Engineer: The surface this nanobody covers on glucose 1-dehydrogenase from Sphingomonadales includes a proline-rich loop, a neighboring helix and a largely hydrophobic pocket.

Target: MAGMLSDKVIIVTGAGSGIGEAAARYFADEGACIVAAGRTLASVERVTSDIIAQGGHAIACQADVAVSEDCCAMVARAIEAYGRLNGAFNNAGIDGPLMPAADYPEEAFDQVIATNLKGVWNSMRFQIPAMLEGGGGSIVNNASGLSEVGQFNMVAYCGAKAGVLGLTRGAALDYGARGIRVNALSPGVIETPMMTGQMEAHPELREMLLARHPIGRLGSPKEIARAAAWMLSDGSSFMLGANVALDGGYVAL

Starting binder: QVQLVETGGGLVQPGGSLRLSCTASGFLFRSYWMNWVRQAPGKGLEWLSGIFDAFGLTSYADSVKGRFTISRDNAKNTLYLQMNSLQPDDTAVYFCAREAIGIFANDPDVEDYWGQGTQVTVSS

Computed backbone of the complex, before any changes:
Amino acid sequence: MAGMLSDKVIIVTGAGSGIGEAAARYFADEGACIVAAGRTLASVERVTSDIIAQGGHAIACQADVAVSEDCCAMVARAIEAYGRLNGAFNNAGIDGPLMPAADYPEEAFDQVIATNLKGVWNSMRFQIPAMLEGGGGSIVNNASGLSEVGQFNMVAYCGAKAGVLGLTRGAALDYGARGIRVNALSPGVIETPMMTGQMEAHPELREMLLARHPIGRLGSPKEIARAAAWMLSDGSSFMLGANVALDGGYVAL
Amino acid sequence: QVQLVETGGGLVQPGGSLRLSCTASGFLFRSYWMNWVRQAPGKGLEWLSGIFDAFGLTSYADSVKGRFTISRDNAKNTLYLQMNSLQPDDTAVYFCAREAIGIFANDPDVEDYWGQGTQVTVSS
């Protein structure tokens, strides 16, 4: 049976762990050809090796989205390996240190902005021309519930993720009529092995995080991957410039 | 460079008290979940207590609740463990530990880091 993303060439950034890893695996299961990009080559190679072992198509790319040359190289790798680019899931991001706004270290602020905001623009900047050459495409930018609500001690992260909504809308308007859709996906807190370990060690943290999700649980990486896959597919053809909350009620509070 | 240096260990009689200190450098101390962990002779690691100012959280293992108190002085980059009512089975090497943070992003910003440890011996 043909998958939802059959024959689509898709770049996934931040693909070495968490949401990005789940997305790369799920998209490949749905028939996509994957470029899995991340800062740690060994992590993305593990993911792509597993995809290939299961009969899928994937290549690994060491890349830092804050570096324009790396973003250019990711697209070049997709074209070299697969001849086209049909989609991207721009998922790379970092939290930054936890510090009140006036005390926030400037260097850390700059790094969060460079990765979480500029990195999304750097990625799209090279992805869009390649998609235009191929007749169109779909881009999903991974934002956050913190794109719409705040969190104590996270001024850089909140600023960057809110800014991703702006980048999404601007790019969507510029290229929608030329066959490129750009949309944002805003997850709540997602249960990863790291998060599970922290909550087991610190029951009070678990209570605090669960209180923010009216559904009564954290999300899974696969739940986010499925939504991203649909947003990359032809099934979401009328979606343009949207911010899709997938957060268990986080921003509804 | 990240450094955690524990002090205040030593020999104490059963029922006695000790206060451990851990001086931190090379990172934004206030921003991190800080922990005390111990390793008794021939045993594995046991988490004892953690403190995370950003969320207003403190927590204790059942084995030390009521006897041990964790605190920190962010101006001095120092973590403390006040240990009261010490018994022979509290004998261990005590470690200060910085915990990695990665609540909202896929990758943690930093890795876990441990100090060298300080010996506490509770004996007549």
């Amino acid at each position: 049976m043909a998958g939802m993303l059959s024959d689509k060439v898709i770049i996934v950034t931040g693909a070495g762990s968490g949401i990005g890893e789940a997305a790369a695996r799920y998209f490949a299961d749905e028939g996509a050809c994957i470029v899995a990009a991340g800062r740690t080559l060994a992590s993305v190679e593990r993911v792509t090796s597993d995809i290939i072992a299961q009969g899928g198509h994937a290549i690994a790319c060491q890349a830092d989205v804050a570096v324009s040359e790396d973003c250019c190289a990711m697209v070049a790798r997709a074209i070299e390996a697969y001849g086209r680019l049909n989609g991207a899931f721009n998922n790379a991001g970092i939290d930054g240190p936890l510090m009140p706004a006036a005390d926030y270290p400037e260097e850390a602020f700059d790094q969060v902005i460079a990765t979480n905001l500029k990195g999304v623009w750097n990625s799209m900047r090279f992805q869009i021309p390649a998609m235009l050459e191929g007749g169109g495409g779909s881009i999903v930018n991974n934002a956050s519930g913190l794109s719409e609500v705040g969190q104590f001690n996270m001024v850089a992260y909140c600023g960057a993720k809110a800014g991703v909504l702006g980048l999404t809308r601007g790019a969507a308007l510029d290229y929608g009529a030329r066959g490129i859709r750009v949309n944002a996906l805003s997850p709540g807190v997602i249960e990863t092995p790291m998060m599970t370990g922290q909550m087991e060690a610190h029951p009070e943290l678990r209570e605090m995080l669960l209180a923010r999700h009216p559904i009564g649980r954290l999300g899974s990486p696969k739940e986010i991957a499925r939504a991203a896959a649909w947003m990359l597919s032809d099934g979401s053809s009328f979606m343009l410039g949207a911010n899709v909350a997938l957060d268990g009620g986080y921003v509804a509070l | 460079q990240v450094q955690l240096v524990e002090t205040g260990g030593g020999l104490v009689q059963p029922g006695g008290s000790l206060r451990l200190s851990c001086t931190a450098s090379g990172f934004l101390f206030r921003s991190y979940w800080m922990n005390w962990v111990r390793q008794a002779p021939g045993k594995g690691l046991e988490w004892l207590s953690g403190i995370f100012d950003a969320f207003g959280l403190t927590s204790y293992a059942d084995s030390v609740k009521g006897r041990f108190t964790i605190s920190r002085d962010n101006a001095k980059n120092t973590l403390y463990l006040q240990m009261n009512s010490l018994q022979p089975d509290d004998t261990a090497v005590y470690f200060c530990a910085r915990e990695a943070i990665g609540i909202f992003a896929n990758d943690p910003d930093v890795e876990d880091y441990w100090g060298q440890g300080t010996q506490v011996t509770v004996s007549s």

Analyst: Every structure and outcome here is a computed prediction, not a measurement. Numbering is sequential along each chain, with no antibody scheme. The binder's CDR1 and CDR2 cover target P97, L98 and the stretch from H202 to M208, while CDR3 follows target D95 into the pocket. Each trial is compared with the parent, the best design so far.

Engineer: Take R30→L + W33→P + A100→G. Binder R30 grazes the target loop, W33 rests on target H202 and L205, and A100's backbone hydrogen-bonds to target Q198. Does predicted binding rise?

Analyst: No, it falls, and the binder has no reliable placement. Proline removes an aromatic contact and may distort CDR1, but the three effects cannot be separated.

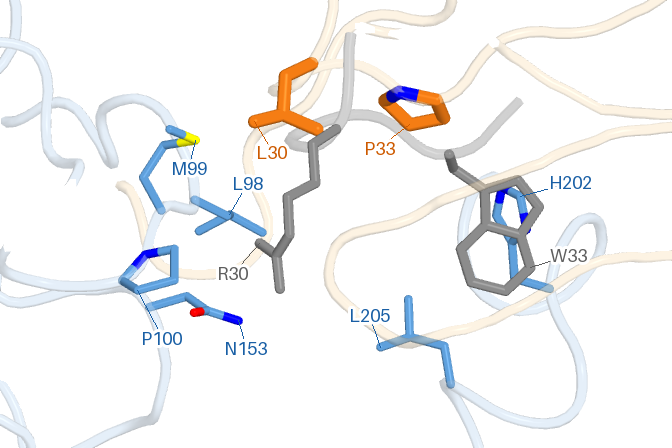
R30→L + W33→P near target M99, P100, H202 and L205, with old side chains gray, new ones orange and target residues blue. Each close-up shows one of several predicted models, with close polar atoms joined by dashes; the text follows the consensus of the predictions, so the two can differ.

Engineer: In F52→S + F104→Y, binder F52 starts against target L98, and F104 among target L146, Q151, M154, Y157 and V189. Does the variant retain less predicted affinity?

Analyst: Yes, it retains less, and its contacts are uncertain. Serine gives up hydrophobic surface, and tyrosine may bury an unpartnered hydroxyl. Either could be responsible.

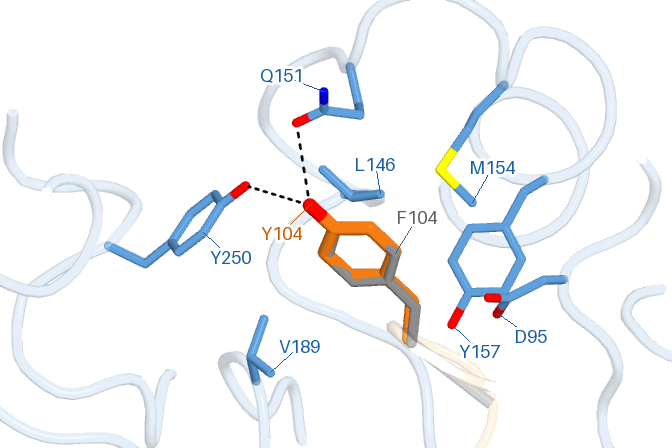
F104→Y among target L146, M154, Y157 and V189.

Engineer: Binder S31 lies against target P97 and L98. Does modelled binding survive S31→N intact?

Analyst: No, it weakens, and no clear binding geometry emerges. Asparagine may be too large so close to the loop. The starting design is still the parent.

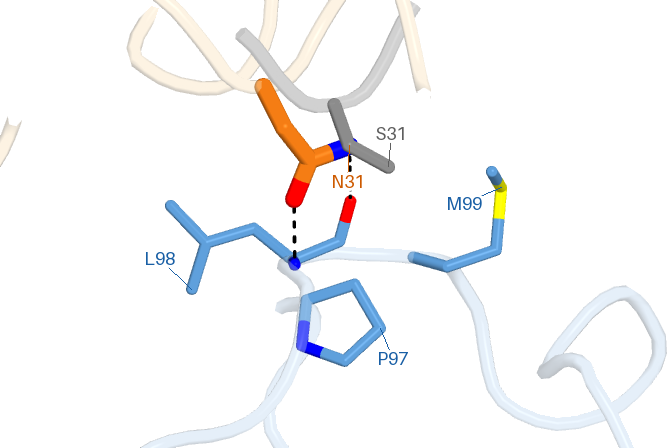
S31→N beside target P97, L98 and M99.

Engineer: Consider G102→R + N106→D. Binder G102 skims target D95, M195 and Q198, while N106 touches target G18 and hydrogen-bonds to target I19 and N91. Is this predicted to make a weaker binder?

Analyst: No, a far stronger one. R102 contacts target M194, and its backbone bonds to target Q198. D106 hydrogen-bonds to target S17 and the G18 backbone. Elsewhere, binder R30 gains a salt bridge to target D103, while binder A100 loses its bond. Filling the space beside M194 may help, as may aspartate's hydrogen-bond acceptors, but neither substitution is isolated. Both carry forward.

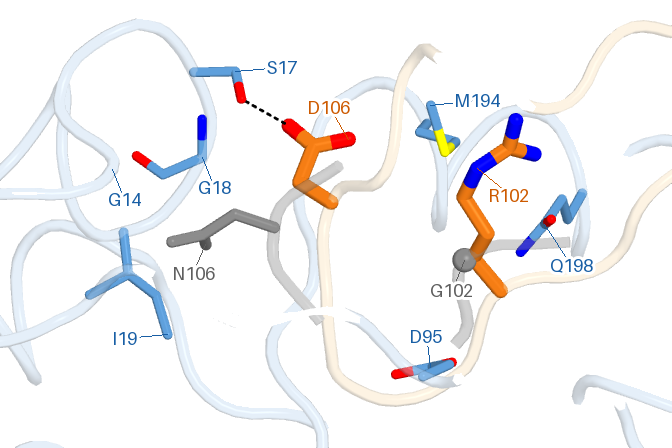
G102→R + N106→D with target S17, G18, M194 and Q198.

Engineer: Binder F55 touches target L98, L205 and M208. Does predicted binding rise after F55→W?

Analyst: No, it falls. Tryptophan keeps those partners and adds target Q151, but contacts shift elsewhere, and binder R30 loses its salt bridge. The larger ring may nudge the whole binder into a poorer fit.

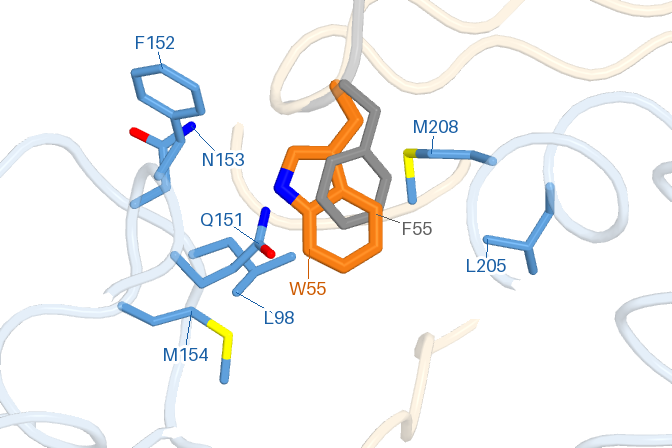
F55→W among target L98, Q151, L205 and M208.

Engineer: Now F55→V + S59→F + D109→Y. Binder F55 has those same hydrophobic partners, S59 hydrogen-bonds to target E204, and D109 forms a salt bridge with target R39. Is less affinity expected?

Analyst: Yes, far less, with no dependable pose. Shrinking a hydrophobic contact and replacing two polar partners with rings could all contribute. The parent stays.

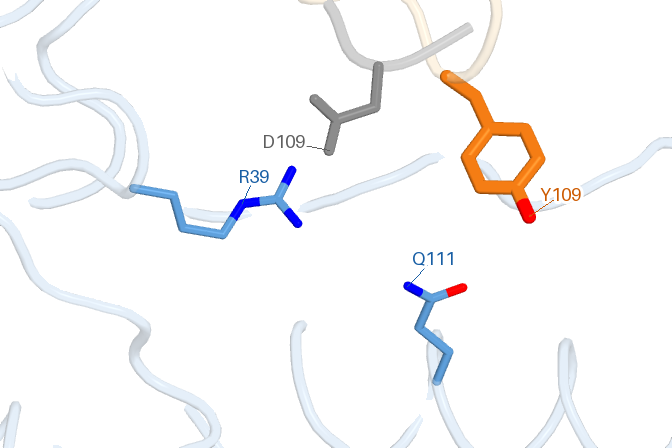
D109→Y near target R39 and Q111, with the variant laid onto the parent's pose.

Engineer: In Y32→F + W33→Y + A105→T, binder Y32 has no consistent partner, W33 touches target H202, E204 and L205, and A105 touches target I94 and makes a backbone bond to target D95. Does predicted binding survive intact?

Analyst: Yes, and it improves. Y33 hydrogen-bonds to target H202, T105 adds bonds to target D95 and contact with target G93, and F32 still lacks a steady partner. The new hydroxyls plausibly suit these polar neighbors, though the credit belongs to the set. This becomes the parent.

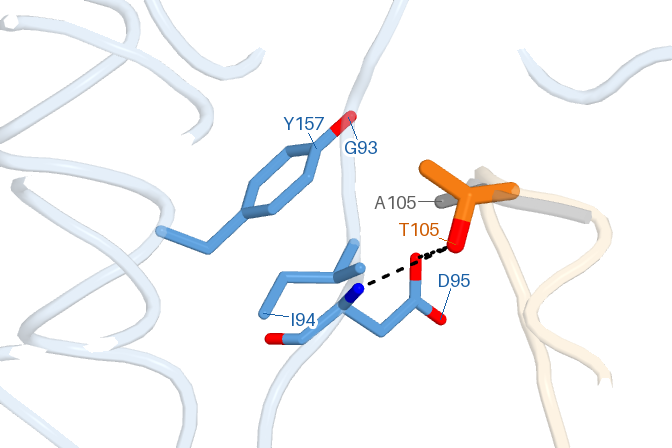
A105→T beside target G93, I94 and D95.

Engineer: Take L57→R + R102→K + D109→W. Binder L57 lies on target E204 and L205, R102 meets target D95, M194 and Q198, and D109 pairs with target R39. Is the modelled binder weaker?

Analyst: Yes, far weaker, and it cannot be placed with confidence. Both trials that put a ring at binder 109 fare badly, which hints that its salt bridge matters, but each includes other substitutions.

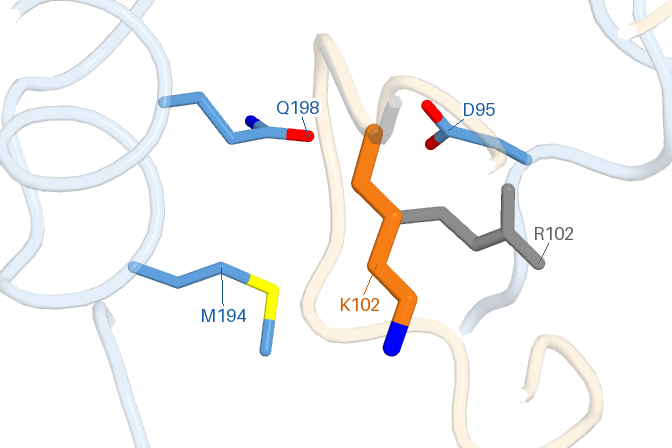
R102→K with target D95, M194 and Q198.

Engineer: Binder R30 touches target M99 and P100 and forms a salt bridge with target D103. Does computed binding rise after R30→M?

Analyst: No, it stays about flat. Methionine keeps the M99 and P100 contacts without the bridge, suggesting that the charge adds little. The parent keeps R30.

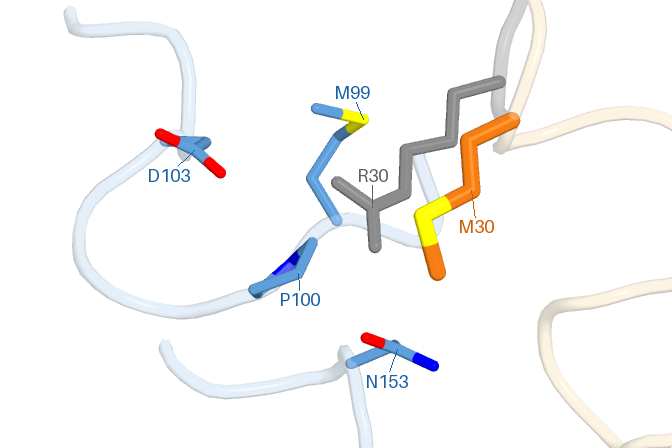
R30→M near target M99, P100 and D103.

Engineer: In S31→T + I103→M, binder S31 starts against target P97, L98 and M99. Binder I103 touches target V189 and L209, with a backbone bond to target D95. Does the variant retain less predicted affinity?

Analyst: Yes, it retains less. T31 keeps only target P97, while M103 trades target V189 for M154. Threonine's extra methyl may push CDR1 off the loop, although methionine could share the blame. Neither is kept.

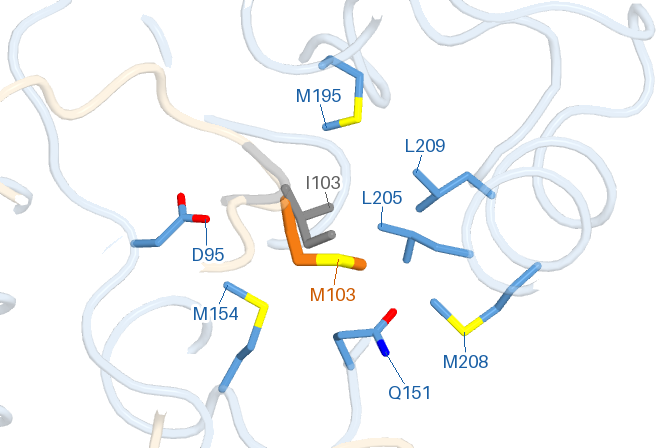
I103→M among target D95, M154 and L209.

Engineer: Binder F52 rests on target L98. Does modelled binding survive F52→L intact?

Analyst: Yes, and it improves. Leucine holds the same contact, binder F55 now also reaches L98, and binder A54 settles against target N153. A smaller but still hydrophobic side chain may let CDR2 sit closer. L52 joins the parent.

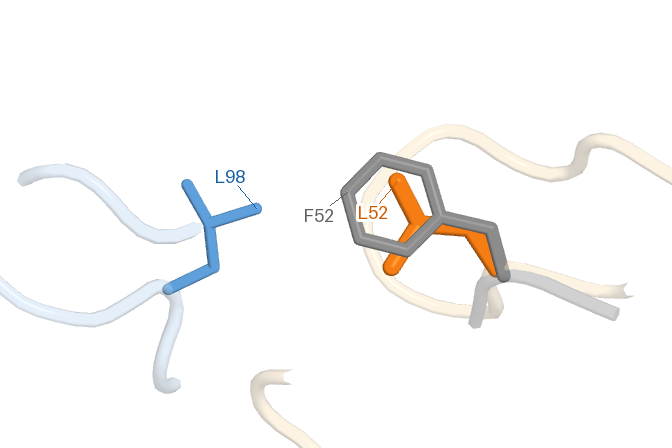
F52→L beside target L98.

Engineer: Binder S31 now touches target P97 and L98. Does S31→L make a weaker binder in the prediction?

Analyst: Yes, much weaker. L31 touches target P97 and M99 but loses L98, and binder L28, R30 and L52 also lose contacts with that loop. As with asparagine and threonine, the likely problem is bulk. S31 stays.

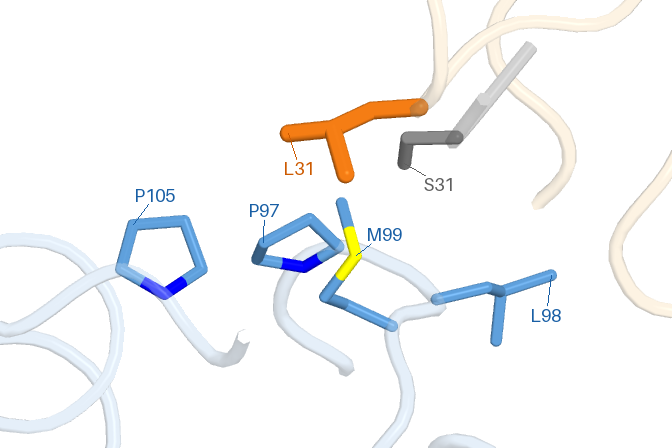
S31→L with target P97, L98, M99 and P105.

Engineer: Consider S31→L + Y33→N + F104→I. Binder S31 sits on that loop, Y33 hydrogen-bonds to target H202 and E204, and F104 fills the pocket. Does predicted binding rise?

Analyst: No, it falls sharply, leaving no trustworthy pose. S31→L is already very damaging alone, so this says little about the other two. None carries forward.

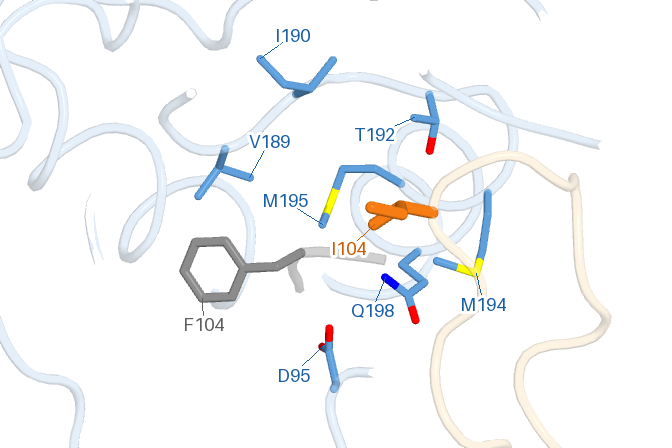
F104→I near target D95, V189 and M194, with the variant laid onto the parent's pose.

Engineer: Now R30→M + R102→F + I103→L. Binder R30 touches target M99 and P100, R102 meets target M194 and Q198, and I103 meets target D95, V189 and L209. Does the variant retain less predicted affinity?

Analyst: No, it holds more. M30 keeps its partners, F102 lies against target D95 and M194, and L103 shifts toward target Q151. The backbone bonds to Q198 and D95 persist, though binder T105 loses its extra bonds to D95. Since R30→M alone is about neutral in an earlier parent, the gain probably comes from a better CDR3 fit at 102, 103 or both. All three carry forward.

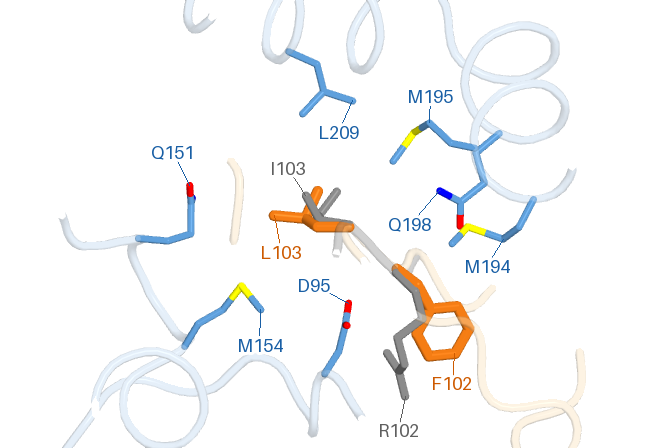
R102→F + I103→L among target D95, Q151, M194 and Q198.

Engineer: Binder I101 leans on target Q198. Does predicted binding survive I101→S intact?

Analyst: No, it weakens greatly, and the binder's position becomes uncertain. That contact alone hardly explains so large a loss. Isoleucine may also brace CDR3.

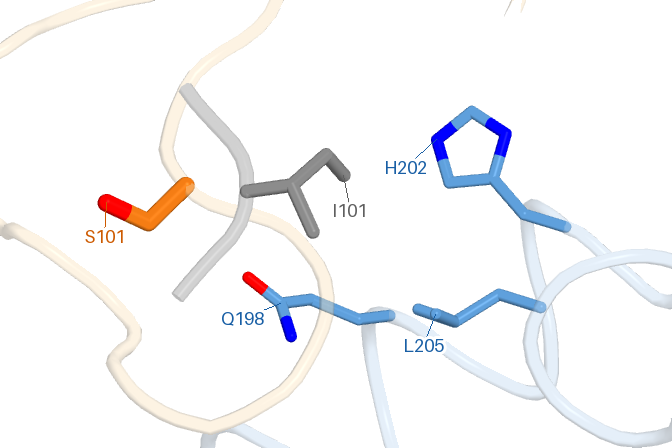
I101→S near target Q198, H202 and L205, with the variant laid onto the parent's pose.

Engineer: Which design is best overall?

Analyst: The current parent, predicted to bind far better than the start, with a confidently modelled interface. It carries R30→M + Y32→F + W33→Y + F52→L + G102→F + I103→L + A105→T + N106→D.

Final binder: QVQLVETGGGLVQPGGSLRLSCTASGFLFMSFYMNWVRQAPGKGLEWLSGILDAFGLTSYADSVKGRFTISRDNAKNTLYLQMNSLQPDDTAVYFCAREAIFLFTDDPDVEDYWGQGTQVTVSS

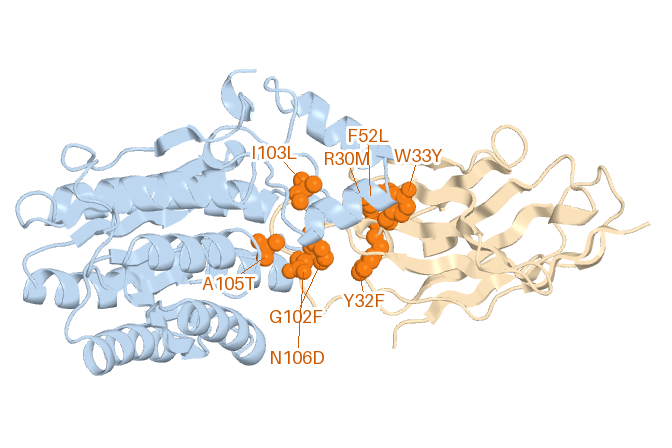
The whole final complex, with the target pale blue, the binder pale orange and side chains that differ from the start as orange spheres.

Engineer: What does this target want from a binder?

Analyst: The predictions favor a CDR3 whose backbone at 103 to 105 hydrogen-bonds to target D95, with hydrophobic side chains alongside: I101 against target Q198, a large residue at 102 over target M194, and F104 in the pocket. Binder T105 and D106 arrive in improved designs, but their side-chain hydrogen bonds do not persist, so their roles are less certain.

Around target P97 and L98, the predictions favor a close fit, with small serine at binder 31, leucine at 52 and phenylalanine at 55, while 30 accepts arginine or methionine. Near the helix, the favored design offers tyrosine at 33 to target H202 and E204, and leucine at 57 to target L205.

The clearest things to avoid are extra bulk at binder 31, tryptophan at 55 and serine at 101. Replacing binder F104 or D109 also looks risky, though that evidence comes only from combined substitutions.